# Nanobody mutations at a helical site on a NIPSNAP family protein

The target, a NIPSNAP family protein from Lysobacter, presents a largely helical site where aspartates and arginines lie among aromatic and aliphatic side chains. A binder has to cover nonpolar surface there while compensating any charged groups it removes from water. The binder here is a nanobody (VHH), numbered sequentially along its chain. All structures and binding changes come from a computational model, and none is measured.

Target sequence: MPHSQRLIQIRTYQLVPDARDPFHRAFVDEAVPMLRRWQHEIVAFGPSPHAGDAYFLIRAYDDLDDLNARQDAFYGSPEWRQGPRERVLAMIRHYQDAVLWASPETLDDLRRRNPGDAAPTG

Starting nanobody: QVQLVESGGGLVQPGGSLRLSCAASGFSLTSSSTTWVRQAPGKGPEWIAVIGGGGKIIRTDSTKGRFTISRDNAKNTLYLQMTSLKPEDTALYYCAKFEKGLVGSYYRGPGTQVTVSS

Folding the sequences together gives this model.
């Protein structure tokens, strides 16, 4: 039997000027750990190499109903709304989503290349 | 226009049970995620449970399985079954429909009060 497909959401951000470094720090230190506690599968995230204000986040879900339910639970939660929400939103000019089915092998490759997992360098 | 109206709250003794209802109009429960949220006096809102349009249920750990979200699609009505109620469950309970997007706004009802006391 072929492997189960996963539904991925690719969220792209255009950030306000000079916000990419602080945005990345907020993601690494606050948003990503919080999403994981809320049972979101983070596949990859980080600065996008094509522009200095570009950033991305890729998450995986079982299907669209799973995506909608988990995102509503998280983004409606007091932990998010009374925590980093205002700071994170202030750094975003626009974001846009693409949602598509992907194989487990595609997700594995994206995880291996995840710029958000890069070790800090001096 | 989107409307959500809760009912079924009241005074109940510790250990008791209560079923809350949320009548939805202006949208179909099968096309949106809807949630139960509670807010105790002096506290921020606490998310309880979500049911997605297709029926996926996600619950908060804080109620330790004592609360069950469900719905009746023919009546377009959302339910919250509460059991083993405790004084700390005293709160205004409301249902909400979450609009996706950058702002993260949602629609909510006026709520129904649940008071757990001897």
């Amino acid at each position: 039997m072929p492997h189960s497909q996963r539904l991925i959401q690719i969220r792209t951000y255009q950030l306000v000027p000079d916000a990419r470094d602080p945005f990345h720090r907020a993601f690494v230190d606050e948003a990503v750990p919080m999403l994981r506690r809320w049972q979101h599968e983070i596949v990859a995230f980080g600065p996008s190499p094509h522009a200095g204000d570009a950033y991305f986040l890729i998450r995986a879900y079982d299907d669209l109903d799973d995506l909608n339910a988990r995102q509503d639970a998280f983004y409606g939660s007091p932990e998010w709304r009374q925590g980093p929400r205002e700071r994170v939103l202030a750094m975003i000019r626009h974001y846009q989503d693409a949602v598509l089915w992907a194989s487990p092998e595609t997700l594995d490759d994206l995880r291996r290349r995840n710029p958000g997992d890069a070790a800090p360098t001096g | 226009q989107v409307q959500l109206v809760e009912s079924g709250g009241g005074l109940v003794q510790p250990g008791g049970s209560l079923r809350l209802s949320c009548a939805a109009s202006g949208f179909s429960l099968t096309s949106s995620s809807t949630t139960w949220v509670r807010q105790a006096p002096g506290k921020g809102p606490e998310w309880i449970a979500v049911i997605g349009g297709g029926g996926k249920i996600i619950r908060t750990d804080s109620t330790k399985g004592r609360f069950t979200i469900s719905r009746d699609n023919a009546k377009n009505t959302l339910y919250l079954q509460m059991t083993s109620l405790k004084p700390e469950d005293t709160a205004l309970y409301y249902c909400a429909k979450f609009e996706k997007g950058l702002v993260g706004s949602y629609y909510r009802g006026p709520g129904t009060q649940v008071t757990v006391s001897s």

Each variant is made from and compared with the reference, the best design so far. All mutations are in the nanobody, and target residues are identified as such.

## 1. S33→M

Our calculations indicate that S33→M strongly disfavors complex formation. In the reference, this CDR1 serine rests against target D72 and hydrogen-bonds to it. Methionine lacks the hydroxyl and needs more room, either of which could explain the loss, although the variant cannot be placed reliably on the target. The starting design remains the reference.

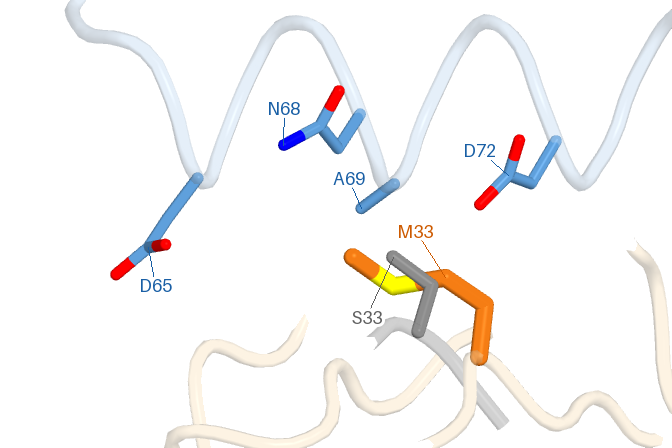
S33→M near target D65, N68, A69 and D72, with the old side chain gray, the new one orange and target residues blue. The close-ups each come from a single predicted structure, whose polar contacts are dashed; the description keeps to bonds found in a majority of the models.

## 2. S33→Y

As a result of S33→Y, much predicted affinity is lost. Again no dependable binding geometry emerges. Tyrosine has a hydroxyl, but carries it far from the backbone on a rigid ring. Together with the methionine result, this suggests that the space beside target D72 suits a small residue. S33 stays.

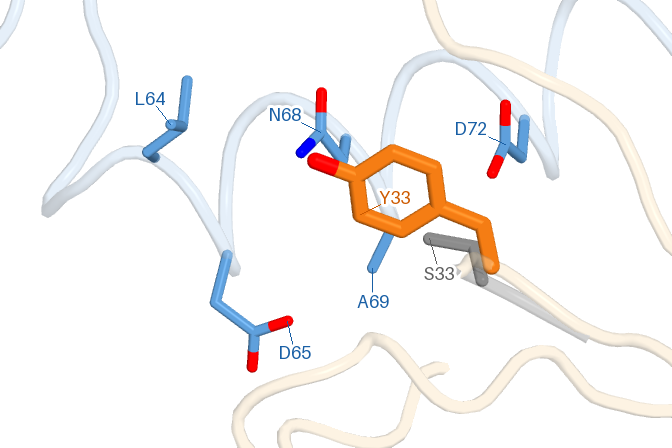
S33→Y laid onto the reference pose, with target L64, D65, N68, A69 and D72.

## 3. I58→L

I58→L is predicted to make the nanobody bind better. Both side chains lie against target A69 and R70 from CDR2, and nearby K56 gains packing against target D65. Moving the branch one carbon outward may let the same nonpolar volume fit the helix more comfortably. This variant becomes the reference.

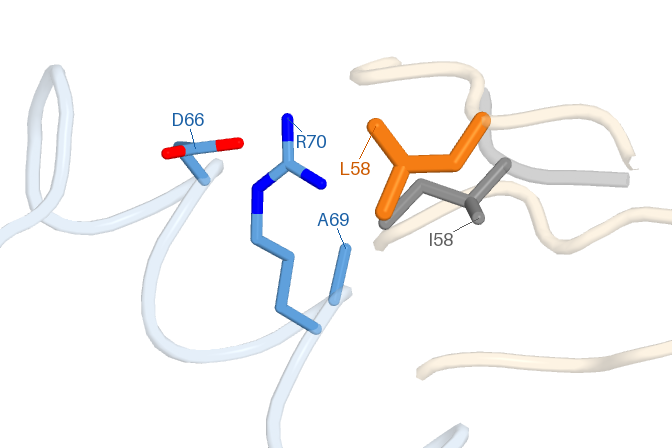
I58→L beside target D66, A69 and R70.

## 4. V103→K

The model classifies V103→K as affinity-enhancing. The backbone of this CDR3 valine hydrogen-bonds to target R85, whereas lysine has no persistent partner. Also lost are the G55 backbone bond to target D65, a K56 salt bridge to target D62 and K100 packing against target N68. The contacts do not explain the gain, though lysine may suit an exposed position better. K103 is carried forward.

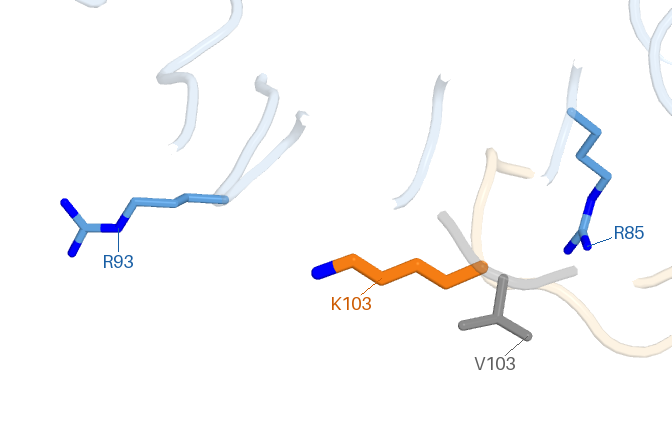
V103→K with target R85 and R93.

## 5. G104→L

With G104→L, predicted target engagement is greatly reduced. The CDR3 glycine only grazes target R85. Leucine gains a backbone hydrogen bond to target R81, and K56 regains its bridge to target D62, but P45, V50 and F98 lose their respective contacts with target Q82, A73 and Y75. Such scattered losses suggest that a bulky residue here shifts how the nanobody sits. G104 is retained.

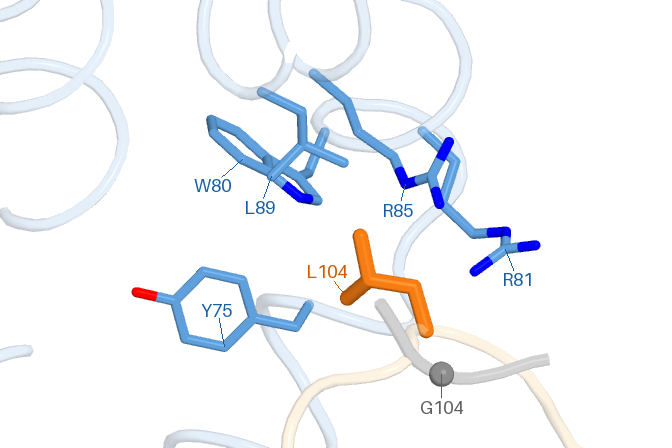
G104→L among target Y75, W80, R81, R85 and L89.

## 6. L102→M

Our calculations indicate that L102→M disfavors complex formation. This CDR3 leucine touches target I92 and Y95. Methionine keeps both, reaches target R11, Y75, W80 and L89, and adds backbone hydrogen bonds to target R85 and Y95. Meanwhile F98 loses contact with target Y75. That loss, or the cost of ordering a flexible side chain, may outweigh the broader packing in this background. The reference is unchanged.

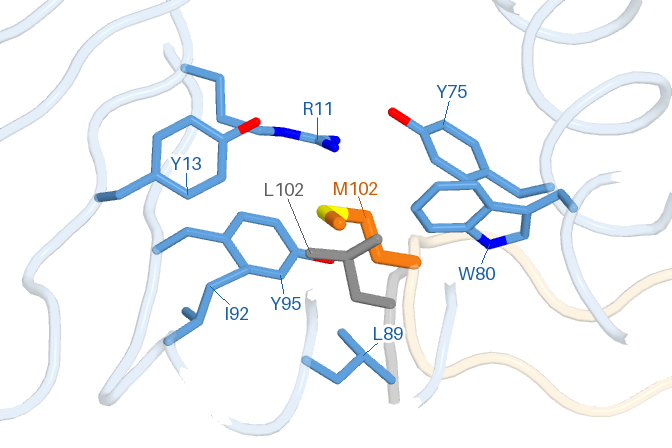
L102→M among target R11, Y13, Y75, W80, L89, I92 and Y95.

## 7. S33→R/L102→I/Y106→D

As a result of S33→R/L102→I/Y106→D, computed affinity falls steeply. In the reference, S33 bonds to target D72, L102 meets target I92 and Y95, and Y106 lies against target R81. The variant's placement is too uncertain to assign new contacts. Enlarging residue 33 is a plausible cause, given the earlier results, but the three effects cannot be separated. None is kept.

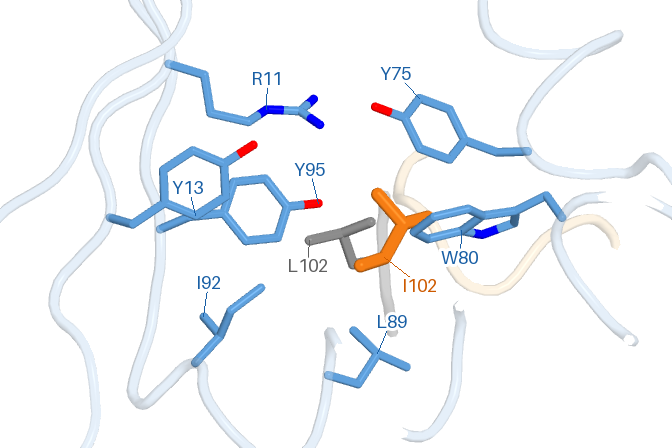
L102→I with target R11, Y13, Y75, W80, L89, I92 and Y95.

## 8. K56→Y/F98→W/G101→M

K56→Y/F98→W/G101→M is predicted to make binding much worse. Tyrosine 56 still touches target A69 but gives up lysine's packing on target D65 and D66 and its salt bridge to the latter. Tryptophan 98 keeps target D72 and G76 but loses Y75, and methionine 101 finds no lasting partner where glycine brushed target Y95. Framework V37 gains target P78, while P45 leaves target Q82 and K100 loses its hydrogen bond to target N68. Removing a positive charge from an acidic patch probably contributes, although no mutation is isolated. The reference stands.

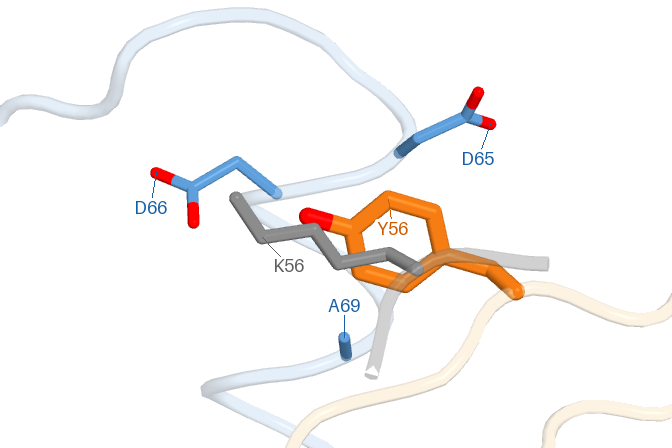
K56→Y beside target D65, D66 and A69.

## 9. G54→Y

The model classifies G54→Y as strongly affinity-reducing. The CDR2 glycine makes only slight contact with target D65, whereas tyrosine packs against it and forms a backbone hydrogen bond. G53 also bonds to that aspartate, and Y106 reaches target G76. These gains leave the result unexplained, though the turn may need backbone angles that glycine adopts most easily. G54 stays.

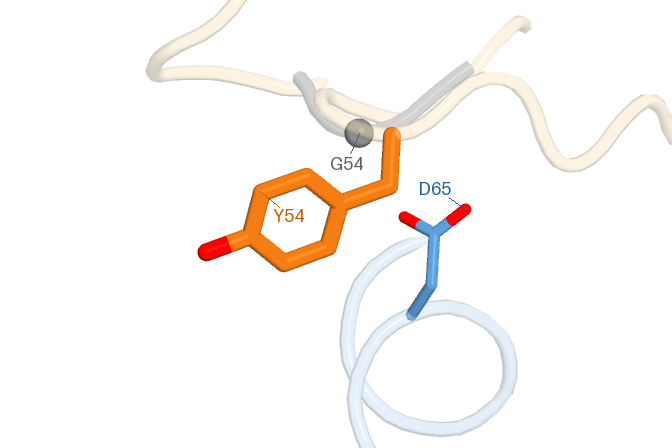
G54→Y next to target D65.

## 10. Y106→D

With Y106→D, modelled engagement drops far below that of the reference. The CDR3 tyrosine's packing against target R81 gives way to a salt bridge. G55 regains its backbone bond to target D65, and F98 loses target Y75. An aromatic ring against arginine may be worth more here than an ion pair, whose partners must shed water to meet. Y106 is retained.

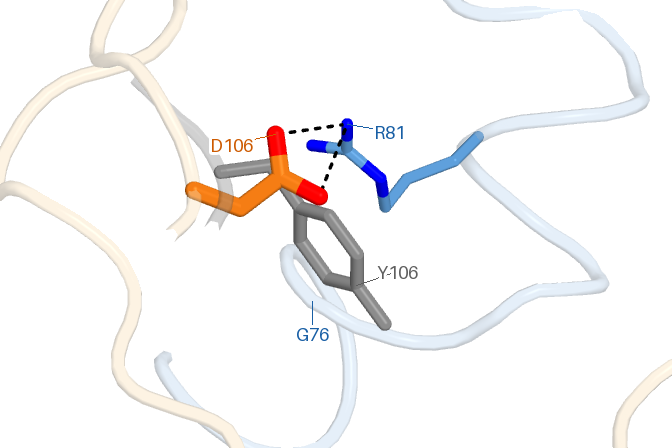
Y106→D with target G76 and R81.

## 11. S33→R/G52→H/G54→A

Our calculations indicate that S33→R/G52→H/G54→A strongly disfavors complex formation. The original residues sit at one target helix, with S33 bonded to target D72 and the glycines skimming target A69 and D65. No credible arrangement is found for the variant. Arginine could in principle pair with aspartate, but all three mutations add bulk and may prevent close approach. They are discarded.

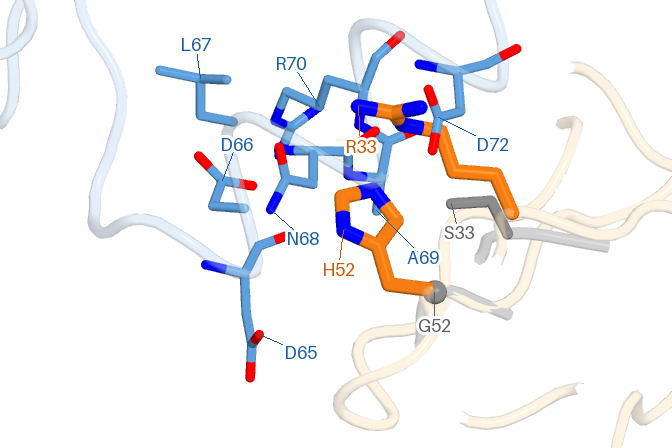
S33→R and G52→H laid onto the reference pose, with target D65 through R70 and D72.

## 12. F98→V/K100→P

As a result of F98→V/K100→P, a great deal of predicted affinity is gained. Valine keeps phenylalanine's contact with target D72 but not those with target Y75 and G76. Proline gives up lysine's hydrogen bond to target N68 and only grazes target D72. Further along CDR3, however, the backbones of L102, K103 and G104 gain hydrogen bonds to target W80, R85 and R81, respectively. A smaller residue at the loop base and a restrained proline may together seat the loop better, though neither can be credited alone. This variant becomes the reference.

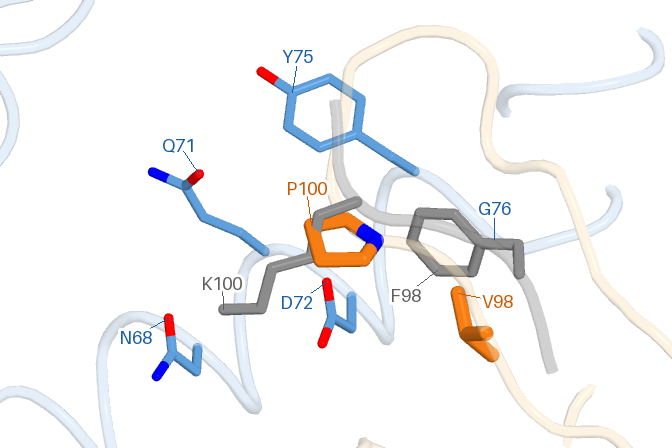
F98→V/K100→P with target N68, Q71, D72, Y75 and G76.

## 13. L102→F

L102→F is expected to make the nanobody bind far worse. Leucine now contacts target Y75, L89 and Y95, with backbone bonds to target W80 and Y95. Phenylalanine keeps only the interactions with target Y95 and adds target I92. The K103 and G104 backbone bonds disappear, and V98 shifts from target D72 to G76. The rigid ring probably fits this hydrophobic pocket poorly and displaces the loop. The mutation is not kept.

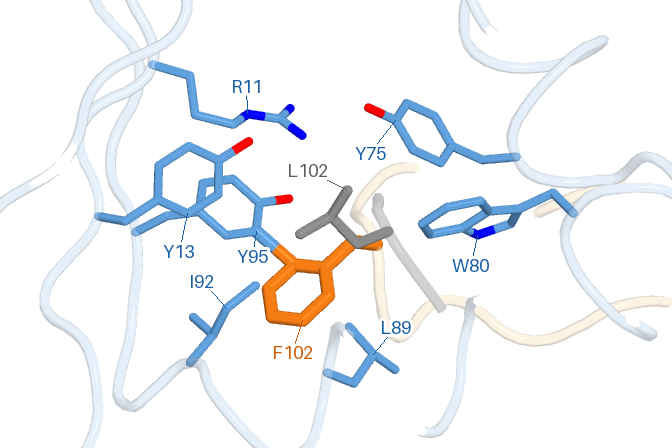
L102→F among target R11, Y13, Y75, W80, L89, I92 and Y95.

## 14. G101→I

The model classifies G101→I as strongly affinity-reducing. Glycine lightly touches target Y75 and Y95, and the isoleucine variant yields no trustworthy complex. A branched side chain may crowd the target or restrict the bend between P100 and L102. G101 stays.

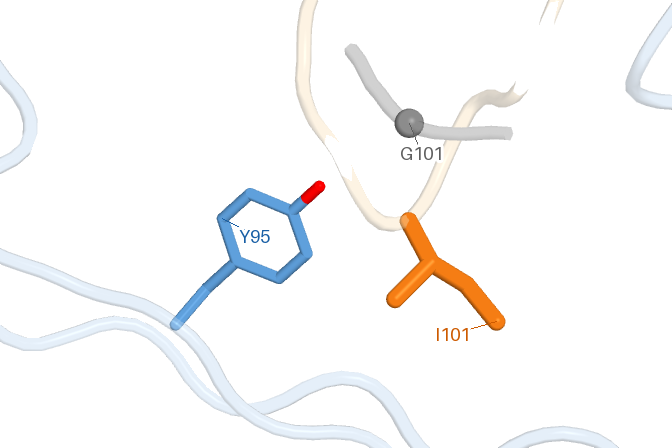
G101→I beside target Y95.

## 15. G52→I/Y106→R

With G52→I/Y106→R, predicted engagement is sharply reduced. In the reference, G52 just reaches target A69 and Y106 rests on target R81. The new contacts cannot be modelled with confidence. Isoleucine may obstruct the approach of CDR2, and arginine would put like charges together, so either could be responsible. Neither is adopted.

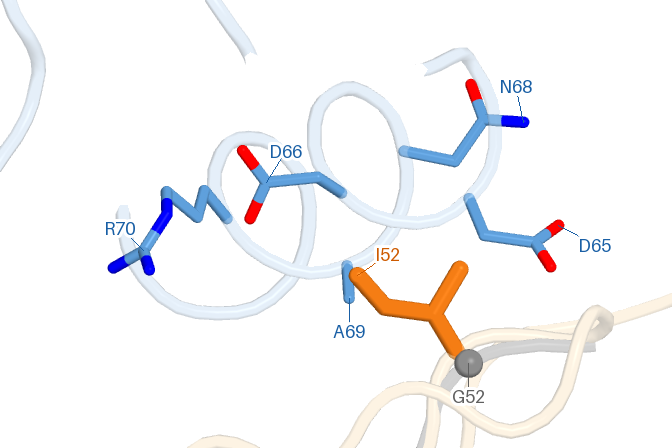
G52→I laid onto the reference pose, with target D65, D66, N68, A69 and R70.

## 16. V98→I/G101→E

Our calculations indicate that V98→I/G101→E heavily disfavors complex formation. Isoleucine contacts target D72 as valine does, while glutamate keeps glycine's faint contact with target Y95 but not Y75. Framework W47 loses target A73, and L102 loses its backbone bond to target W80. The result fits a need for glycine at 101, although isoleucine 98 may contribute. The reference is unchanged.

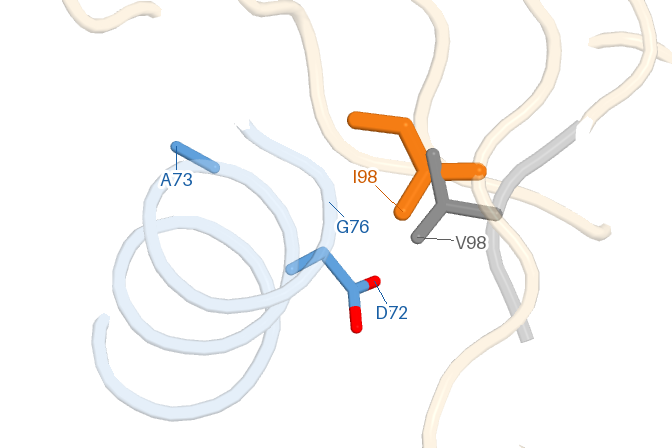
V98→I with target D72, A73 and G76.

## 17. S32→A/L102→M/S105→D

As a result of S32→A/L102→M/S105→D, predicted affinity is gained. Residue 32 has no stable target contact before or after. Methionine preserves leucine's packing and backbone bonds and extends the packing to target R11, Y13, W80 and I92. Aspartate 105 forms a salt bridge with target R81, which serine scarcely reaches. K103 adds a backbone bond to that arginine, while L58 loses target A69. Because L102→M alone is unfavorable in an earlier background, its value may depend on the reshaped loop, or its companions may supply the gain. All three are kept.

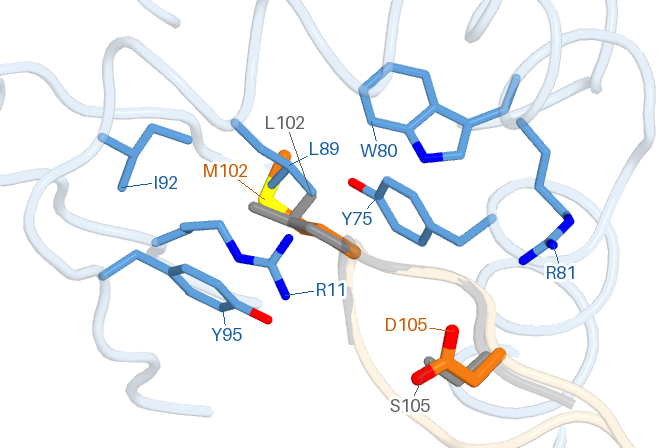
L102→M and S105→D with target R11, Y75, W80, R81, L89, I92 and Y95.

## What the predictions favor at this site

Variant 17 is the best design overall, with a confidently modelled interface and far better predicted binding than the start. It carries S32→A/I58→L/F98→V/K100→P/L102→M/V103→K/S105→D.

Final nanobody: QVQLVESGGGLVQPGGSLRLSCAASGFSLTSASTTWVRQAPGKGPEWIAVIGGGGKILRTDSTKGRFTISRDNAKNTLYLQMTSLKPEDTALYYCAKVEPGMKGDYYRGPGTQVTVSS

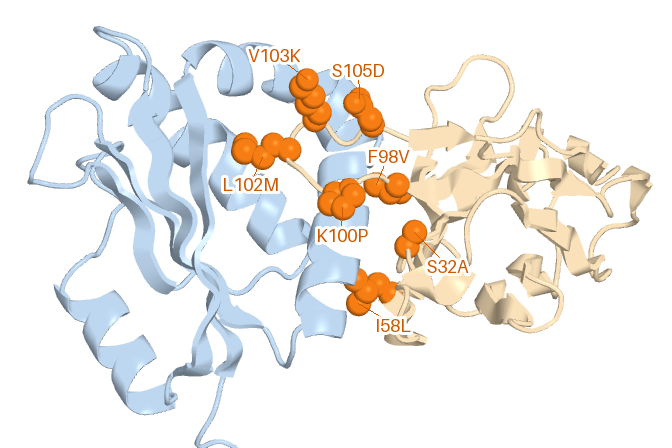
The final complex, with the target pale blue, the nanobody pale orange and side chains that differ from the start as orange spheres.

Along the target helix from D65 to A73, the predictions favor small residues that allow close approach: serine at 33 to bond with target D72, and glycines in the CDR2 turn beside target D65. K56 supplies a positive charge for target D66, and leucine is preferred to isoleucine at 58, against target R70. P45, W47 and V50 add nonpolar contact, though they are not varied.

In CDR3, the predictions favor valine 98 with proline 100, glycines at 101 and 104, and lysine over valine at 103, in a loop whose backbone bonds to target W80, R81, R85 and Y95. Position 102 fills the hydrophobic pocket with leucine or, in the final context, methionine. Target R81 is best met by an aromatic ring at 106, with the negative charge placed at 105.

The changes to avoid are bulk at 33 or at the tested loop glycines, phenylalanine at 102, and a charge in place of Y106. Added contacts alone do not ensure better predicted binding, which appears to depend more on side chains that let both loops settle against the target.